Designing a minibinder against ribonuclease P protein component 4

This site on ribonuclease P protein component 4 from Methanococcus vannielii poses a mixed chemical problem. Its helices display greasy side chains among many lysines and arginines, so a binder must cover nonpolar surface while accommodating positive charges that prefer water. The structures and binding effects described here, however plausible, are computed rather than measured.

Target sequence: MKLKKKFLEKSKNIANERIDILMNFAQKELRCEKKERSKNYVLLSKKIAMRMRMPFPKEWRRRICKNCGSFLIYGKNSSVRIKSKNYSHVVITCLECKHIFRIPIKKSK

Starting binder, 91 residues: SVKMEIRRLVFDIADEALAEASDSEKELAKRSPSFFREFENVLDEYVDDLYDELIRKSGGKSGKEIIKMAERELRGFKAEVRMLIKAFFPW

Predicted starting complex, target first:
Amino acid sequence: MKLKKKFLEKSKNIANERIDILMNFAQKELRCEKKERSKNYVLLSKKIAMRMRMPFPKEWRRRICKNCGSFLIYGKNSSVRIKSKNYSHVVITCLECKHIFRIPIKKSK
Amino acid sequence: SVKMEIRRLVFDIADEALAEASDSEKELAKRSPSFFREFENVLDEYVDDLYDELIRKSGGKSGKEIIKMAERELRGFKAEVRMLIKAFFPW
Repeated sequence: MKLKKKFLEKSKNIANERIDILMNFAQKELRCEKKERSKNYVLLSKKIAMRMRMPFPKEWRRRICKNCGSFLIYGKNSSVRIKSKNYSHVVITCLECKHIFRIPIKKSK
Repeated sequence: SVKMEIRRLVFDIADEALAEASDSEKELAKRSPSFFREFENVLDEYVDDLYDELIRKSGGKSGKEIIKMAERELRGFKAEVRMLIKAFFPW
């Protein structure tokens, strides 16, 4: 049992390494204004996480548009603002597809 | 040796998983010069861990009994190998 769990975690670590590589490529291609190639790298990264039945890595999770698959560069292809009515949250608008995301601001974060 | 026989059991399962992989996965593996090296390294780490665990649990049992213990531990291991293959080639 412990050994198979360790083996599965090794597989997930390999998957995470490949996701990191692909997401860095997505960012690089977007900086070179190759939007469709950037989206393809994001799509491949999401496919890895889905096939491995693991959550998308936290360091990349907020850098993708879940609606259109664009890599998000805040202030360039996405707008970010903070709403503080009743409770604070971040509003992110993907300028590529105009979808709006709301992310709650956690106290202990 | 007992360890080499355990290795054979592990790698036989891995060969079965590779043979059952999709044509796309097999073709990508051929085009990935580091795949088989990395794949074998992960499997060899598992062989080492399994051998060490079985020697520890055996308390001096015969090699034949240790091999039977390995066979029992390896039931269902092919599914874990399929996940490893998918980690390399999720496309």

Each mutant carries one substitution in the binder and is compared with the running best, initially the starting design. Residues belong to the binder unless identified as the target's.

1. Is the predicted interaction reinforced by phenylalanine in place of Leu84? No, it is likely to be greatly undermined. In helix 5, leucine rests against target Phe7 and Ser11. The mutant has no reliable bound structure, which suggests that the ring is too bulky here.

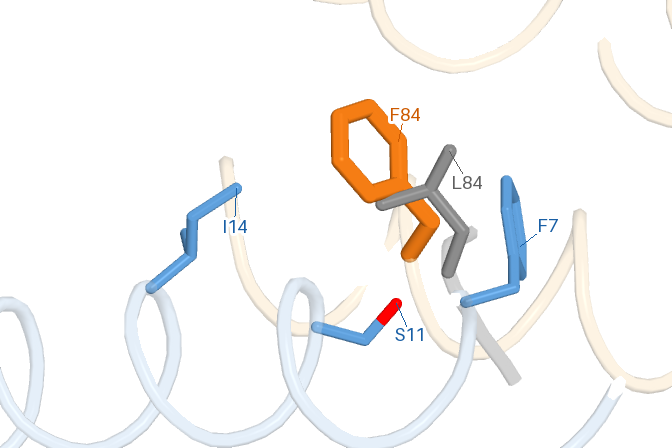
Phenylalanine (orange) in place of Leu84 (gray), with target Phe7, Ser11 and Ile14 (blue). Dashes in these pictures mark polar contacts in a single prediction; the description keeps to bonds found in a majority of the models.

2. With leucine in place of Ala87, would binding suffer? Yes, predicted binding would suffer badly. This helix 5 alanine nestles against target Ser11, Ile14 and Met52. The mutant cannot be placed with confidence, probably because the space fits little more than a methyl group.

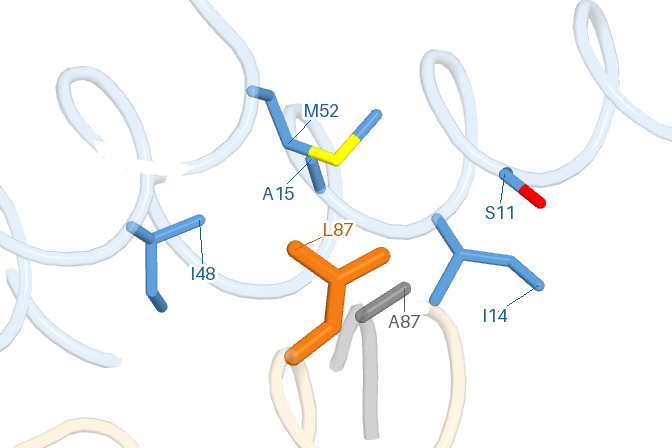
Leucine in place of Ala87, with target Ser11, Ile14 and Met52.

3. Assume tryptophan in place of Glu73. Is binding predicted to drop? Yes, it is. Glu73, in helix 4, forms a backbone hydrogen bond with target Lys4. The large ring may disturb that arrangement, although the mutant's placement is uncertain.

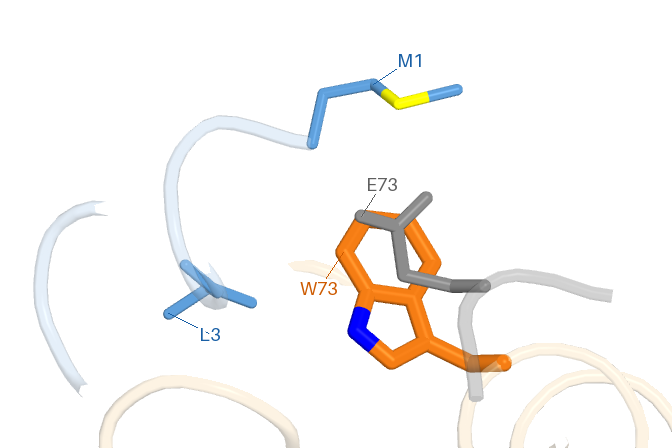
Tryptophan in place of Glu73, with target Met1 and Leu3.

4. How does tryptophan in place of Asp49 affect the bound state? The modelled complex is greatly destabilised. Aspartate in helix 3 forms a salt bridge with target Lys6. Tryptophan removes the charge and adds bulk, and no dependable structure emerges to show which matters more.

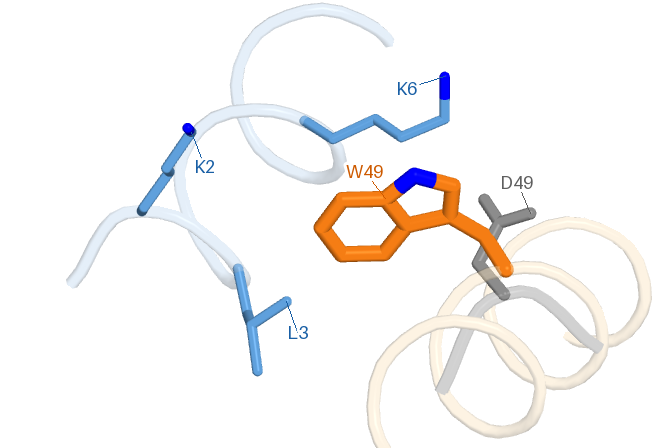
Tryptophan in place of Asp49, with target Lys2, Leu3 and Lys6.

5. Is the predicted effect on affinity of isoleucine in place of Lys86 positive, negative or null? Positive. Lysine in helix 5 only grazes target Met52, whereas isoleucine lies against target Arg51 and Met52. Glu25 also gains a salt bridge to that arginine. Better packing and less positive charge plausibly both help, and the substitution is kept.

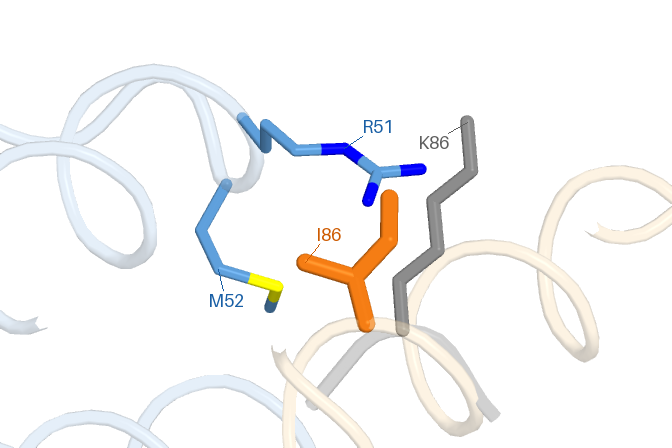
Isoleucine in place of Lys86, with target Arg51 and Met52.

6. Is the interaction likely to be reinforced by valine in place of Leu84? No, it is predicted to be severely undermined. Valine still meets target Phe7 and Ser11 and adds target Met52. Despite other new contacts, Leu43 and Glu80 lose target Phe7, and Ala87 loses target Ser11. The shorter side chain may change how the binder sits.

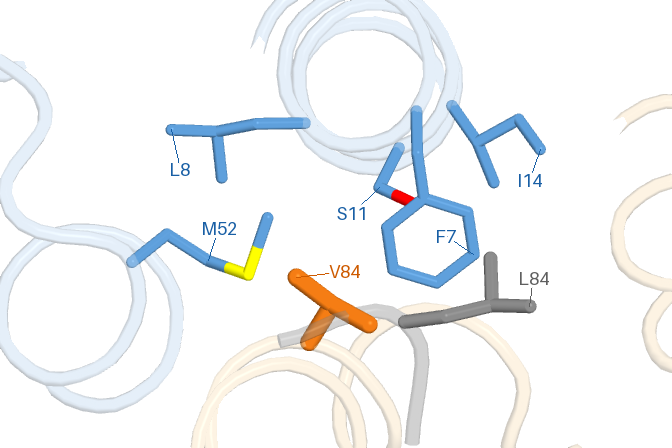
Valine in place of Leu84, with target Phe7, Ser11 and Met52.

7. With arginine in place of Gly76, would binding suffer? No, it is expected to hold about steady. This loop glycine scarcely reaches target Lys4. Arginine brings a like charge near that lysine, at little apparent cost, and is not retained.

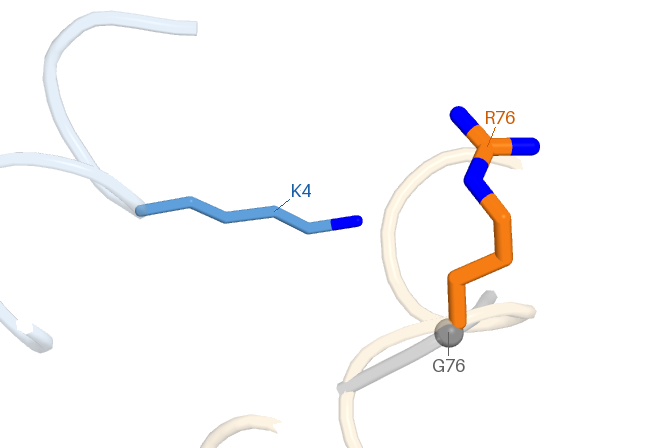
Arginine in place of Gly76, with target Lys4.

8. Assume glycine in place of Pro90. Is binding predicted to drop? No, it is predicted to rise. Proline in the terminal loop leans on target Ile48, while glycine makes a backbone hydrogen bond with target Arg51. Trp91 also gains contact with target Arg18 and Leu22. A freer backbone may let the tail settle better, and this mutant becomes the running best.

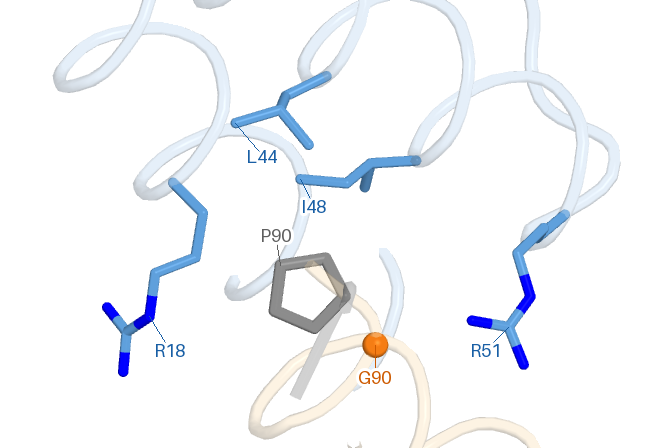
Glycine in place of Pro90, with target Arg18, Ile48 and Arg51.

9. What does tyrosine in place of Gly76 do to the bound state? It destabilises the predicted complex. Like glycine, tyrosine only brushes target Lys4, but Glu73 and Arg75 lose their backbone hydrogen bonds to it, suggesting a disturbed loop. Target Arg51 loses its salt bridge with Glu25, though it gains a backbone hydrogen bond with Trp91.

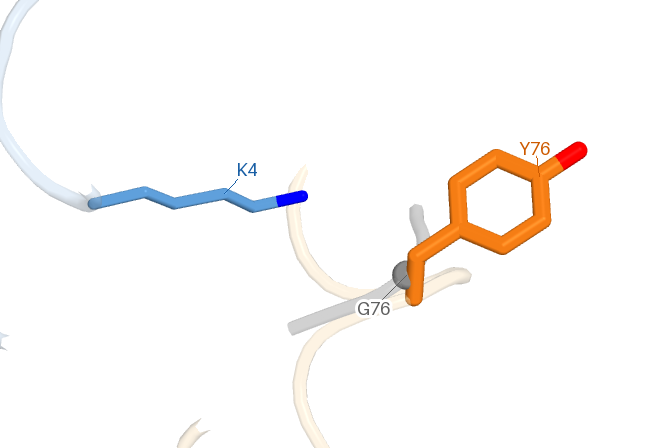
Tyrosine in place of Gly76, with target Lys4.

10. Is the computed effect on affinity of arginine in place of Phe35 positive, negative or null? Essentially null. The helix 3 ring rests on target Arg18, and its replacement puts a like charge nearby. The contacts do not explain why this is tolerated. Phenylalanine stays.

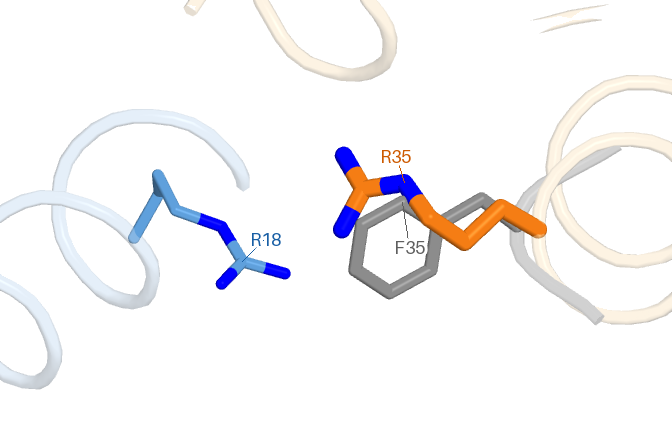
Arginine in place of Phe35, with target Arg18.

11. Is the modelled interaction reinforced by arginine in place of Glu38? Yes, it is likely reinforced. This helix 3 position switches its salt bridge from target Arg18 to target Glu17. The switch may free target Arg18, which now hydrogen-bonds to the backbone of Ile86, Ala87 and Gly90. Gly90 lets go of target Arg51, and Trp91 of target Arg18 and Leu22. The substitution is carried forward.

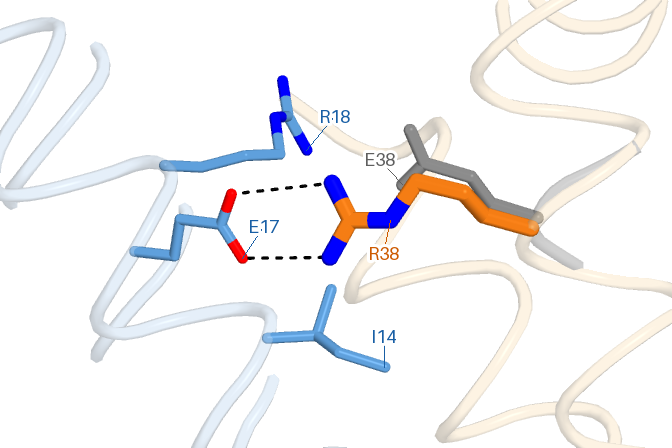
Arginine in place of Glu38, with target Ile14, Glu17 and Arg18.

12. With phenylalanine in place of Ala87, would binding suffer? Yes, it is predicted to suffer greatly. Alanine now fits against target Ser11, Ile14, Ala15 and Met52, with its backbone bonded to target Arg18. As with leucine, no trustworthy complex results, again suggesting crowding.

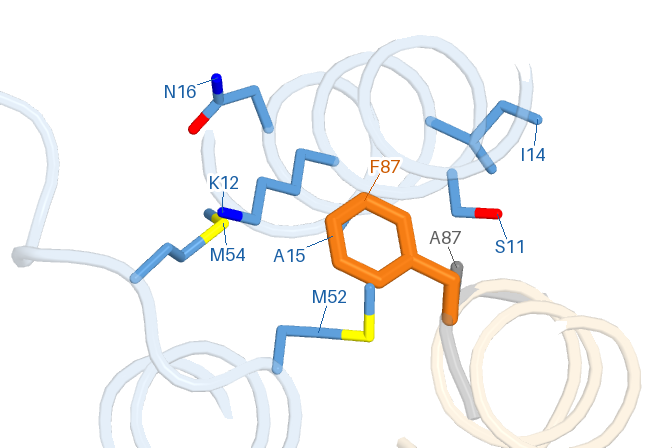
Phenylalanine in place of Ala87, overlaid on the earlier design's pose, with target Ser11, Ile14, Ala15 and Met52.

13. Assume asparagine in place of Glu80. Is binding predicted to drop? No, it is predicted to stay roughly level. Both side chains reach from helix 5 to target Lys4 and Phe7, so the charge seems dispensable. The running best keeps glutamate.

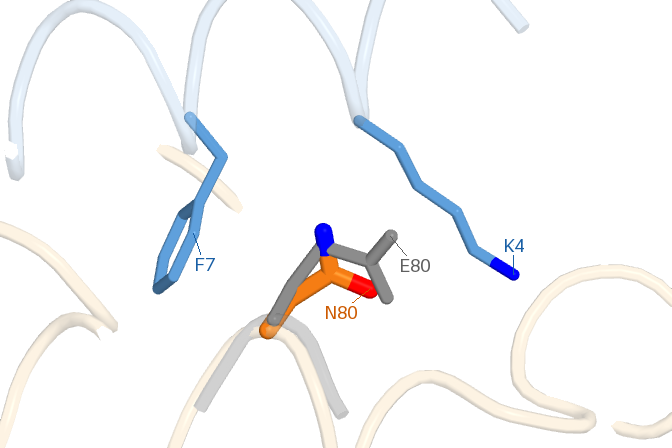
Asparagine in place of Glu80, with target Lys4 and Phe7.

14. How does leucine in place of Asp49 affect the bound state? Its predicted stability is about the same. The salt bridge to target Lys6 gives way to nonpolar contact with target Leu3, while Phe77 loses touch with target Lys4. Aspartate stays, but this even trade suggests that tryptophan's problem is size or shape.

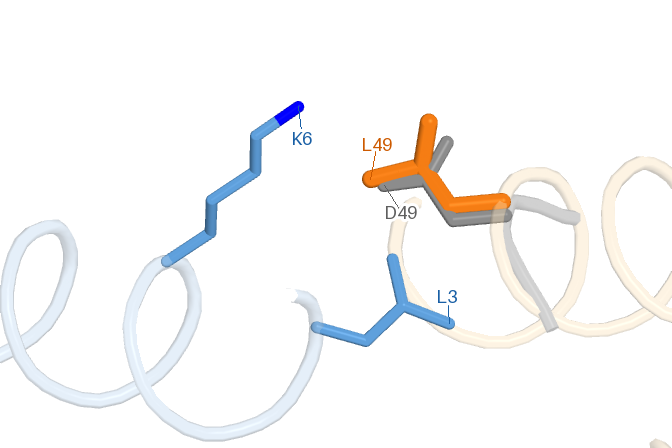
Leucine in place of Asp49, with target Leu3 and Lys6.

15. Is the expected effect on affinity of leucine in place of Ile86 positive, negative or null? Close to null. Leucine lacks the backbone hydrogen bond to target Arg18 but still covers target Arg51 and Met52. Either aliphatic shape seems to serve, and isoleucine remains.

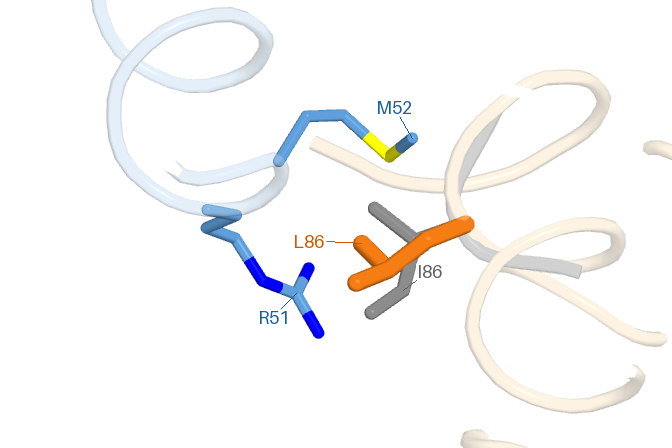
Leucine in place of Ile86, with target Arg51 and Met52.

16. Is the interaction likely to be reinforced by tryptophan in place of Leu74? No, it is predicted to be much weaker. Neither residue makes steady contact with the target from helix 4, so the bulk probably acts by shifting the binder's helices. Val42 and Leu43 lose target Phe7, Glu25 loses its bridge to target Arg51, and Arg31 approaches the like charge of target Arg37.

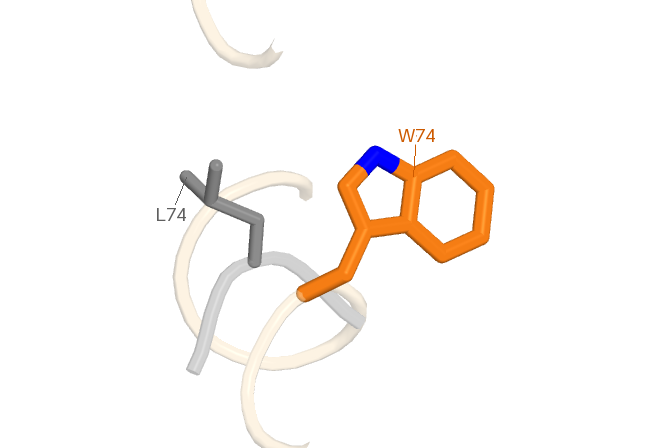
Tryptophan in place of Leu74, with the old binder overlaid on the new pose and no target residue near enough to draw.

17. With tryptophan in place of Tyr46, would binding suffer? Yes, predicted binding would suffer. Both helix 3 rings cover target Leu3 and Phe7, and tryptophan adds a hydrogen bond to that leucine's backbone. However, Val42 loses target Phe7, Glu45 its bridge to target Lys10, and Ile86 its bond to target Arg18. These losses apparently outweigh the gain.

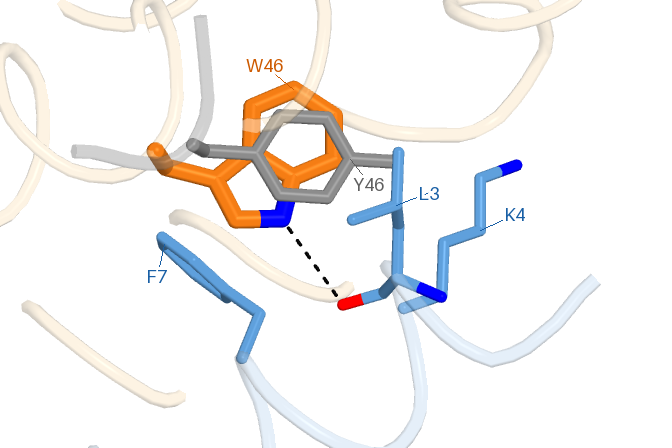
Tryptophan in place of Tyr46, with target Leu3, Lys4 and Phe7.

18. Assume glutamine in place of Trp91. Is binding predicted to drop? No, it is predicted to rise. The terminal tryptophan rests on target Leu44, whereas glutamine only skims target Arg18, Leu44, Lys47 and Arg51. Phe77 also loses target Lys4. The contacts do not explain the gain, though a polar end may suit these charged surroundings. Glutamine is kept.

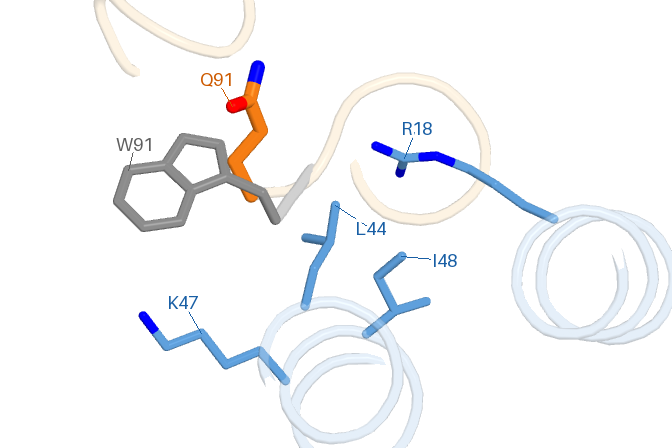
Glutamine in place of Trp91, with target Arg18, Leu44, Lys47 and Ile48.

19. What does methionine in place of Phe77 do to the bound state? Its computed stability is essentially unaltered. Methionine preserves this helix 5 contact with target Phe7 and also reaches target Lys4, so a ring seems unnecessary. The running best is unchanged.

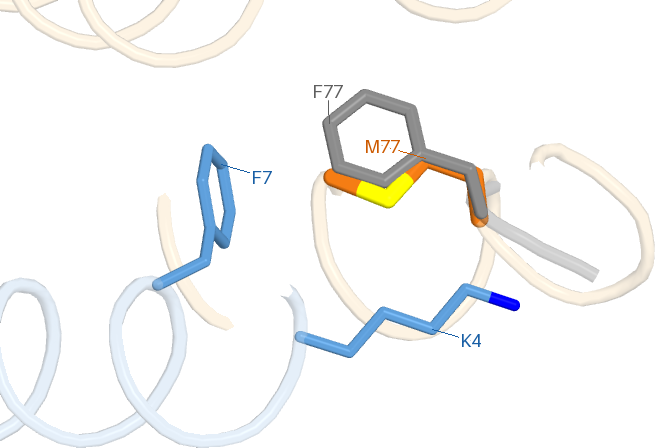
Methionine in place of Phe77, with target Lys4 and Phe7.

The best design overall combines Arg38, Ile86, Gly90 and Gln91. It is predicted to bind far better than the start, with a confidently modelled interface.

Final sequence: SVKMEIRRLVFDIADEALAEASDSEKELAKRSPSFFRRFENVLDEYVDDLYDELIRKSGGKSGKEIIKMAERELRGFKAEVRMLIIAFFGQ

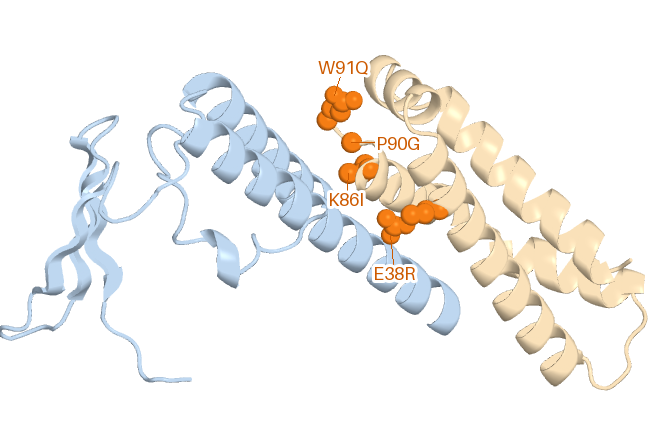
The final complex, with the target pale blue, the binder pale orange and side chains that differ from the start as orange spheres.

The predictions favor a closely fitted nonpolar centre. Val42, Leu43, Tyr46, Phe77 and Leu84 surround target Phe7, while Met83, Ile86 and Ala87 meet target Met52. Position 84 prefers leucine to either phenylalanine or valine, position 87 needs to stay small, and position 86 suits an aliphatic side chain. Methionine is acceptable at 77.

Around that centre, they favor Glu25 and Glu45 opposite target Arg51 and Lys10, arginine at 38 opposite target Glu17, and a flexible, polar tail with nearby backbone available to target Arg18. Negative charge appears optional at 49 and 80. They disfavor tryptophan at 46, 49, 73 or 74 and tyrosine at 76: a larger ring can cost contacts elsewhere, even when it has little contact with the target itself.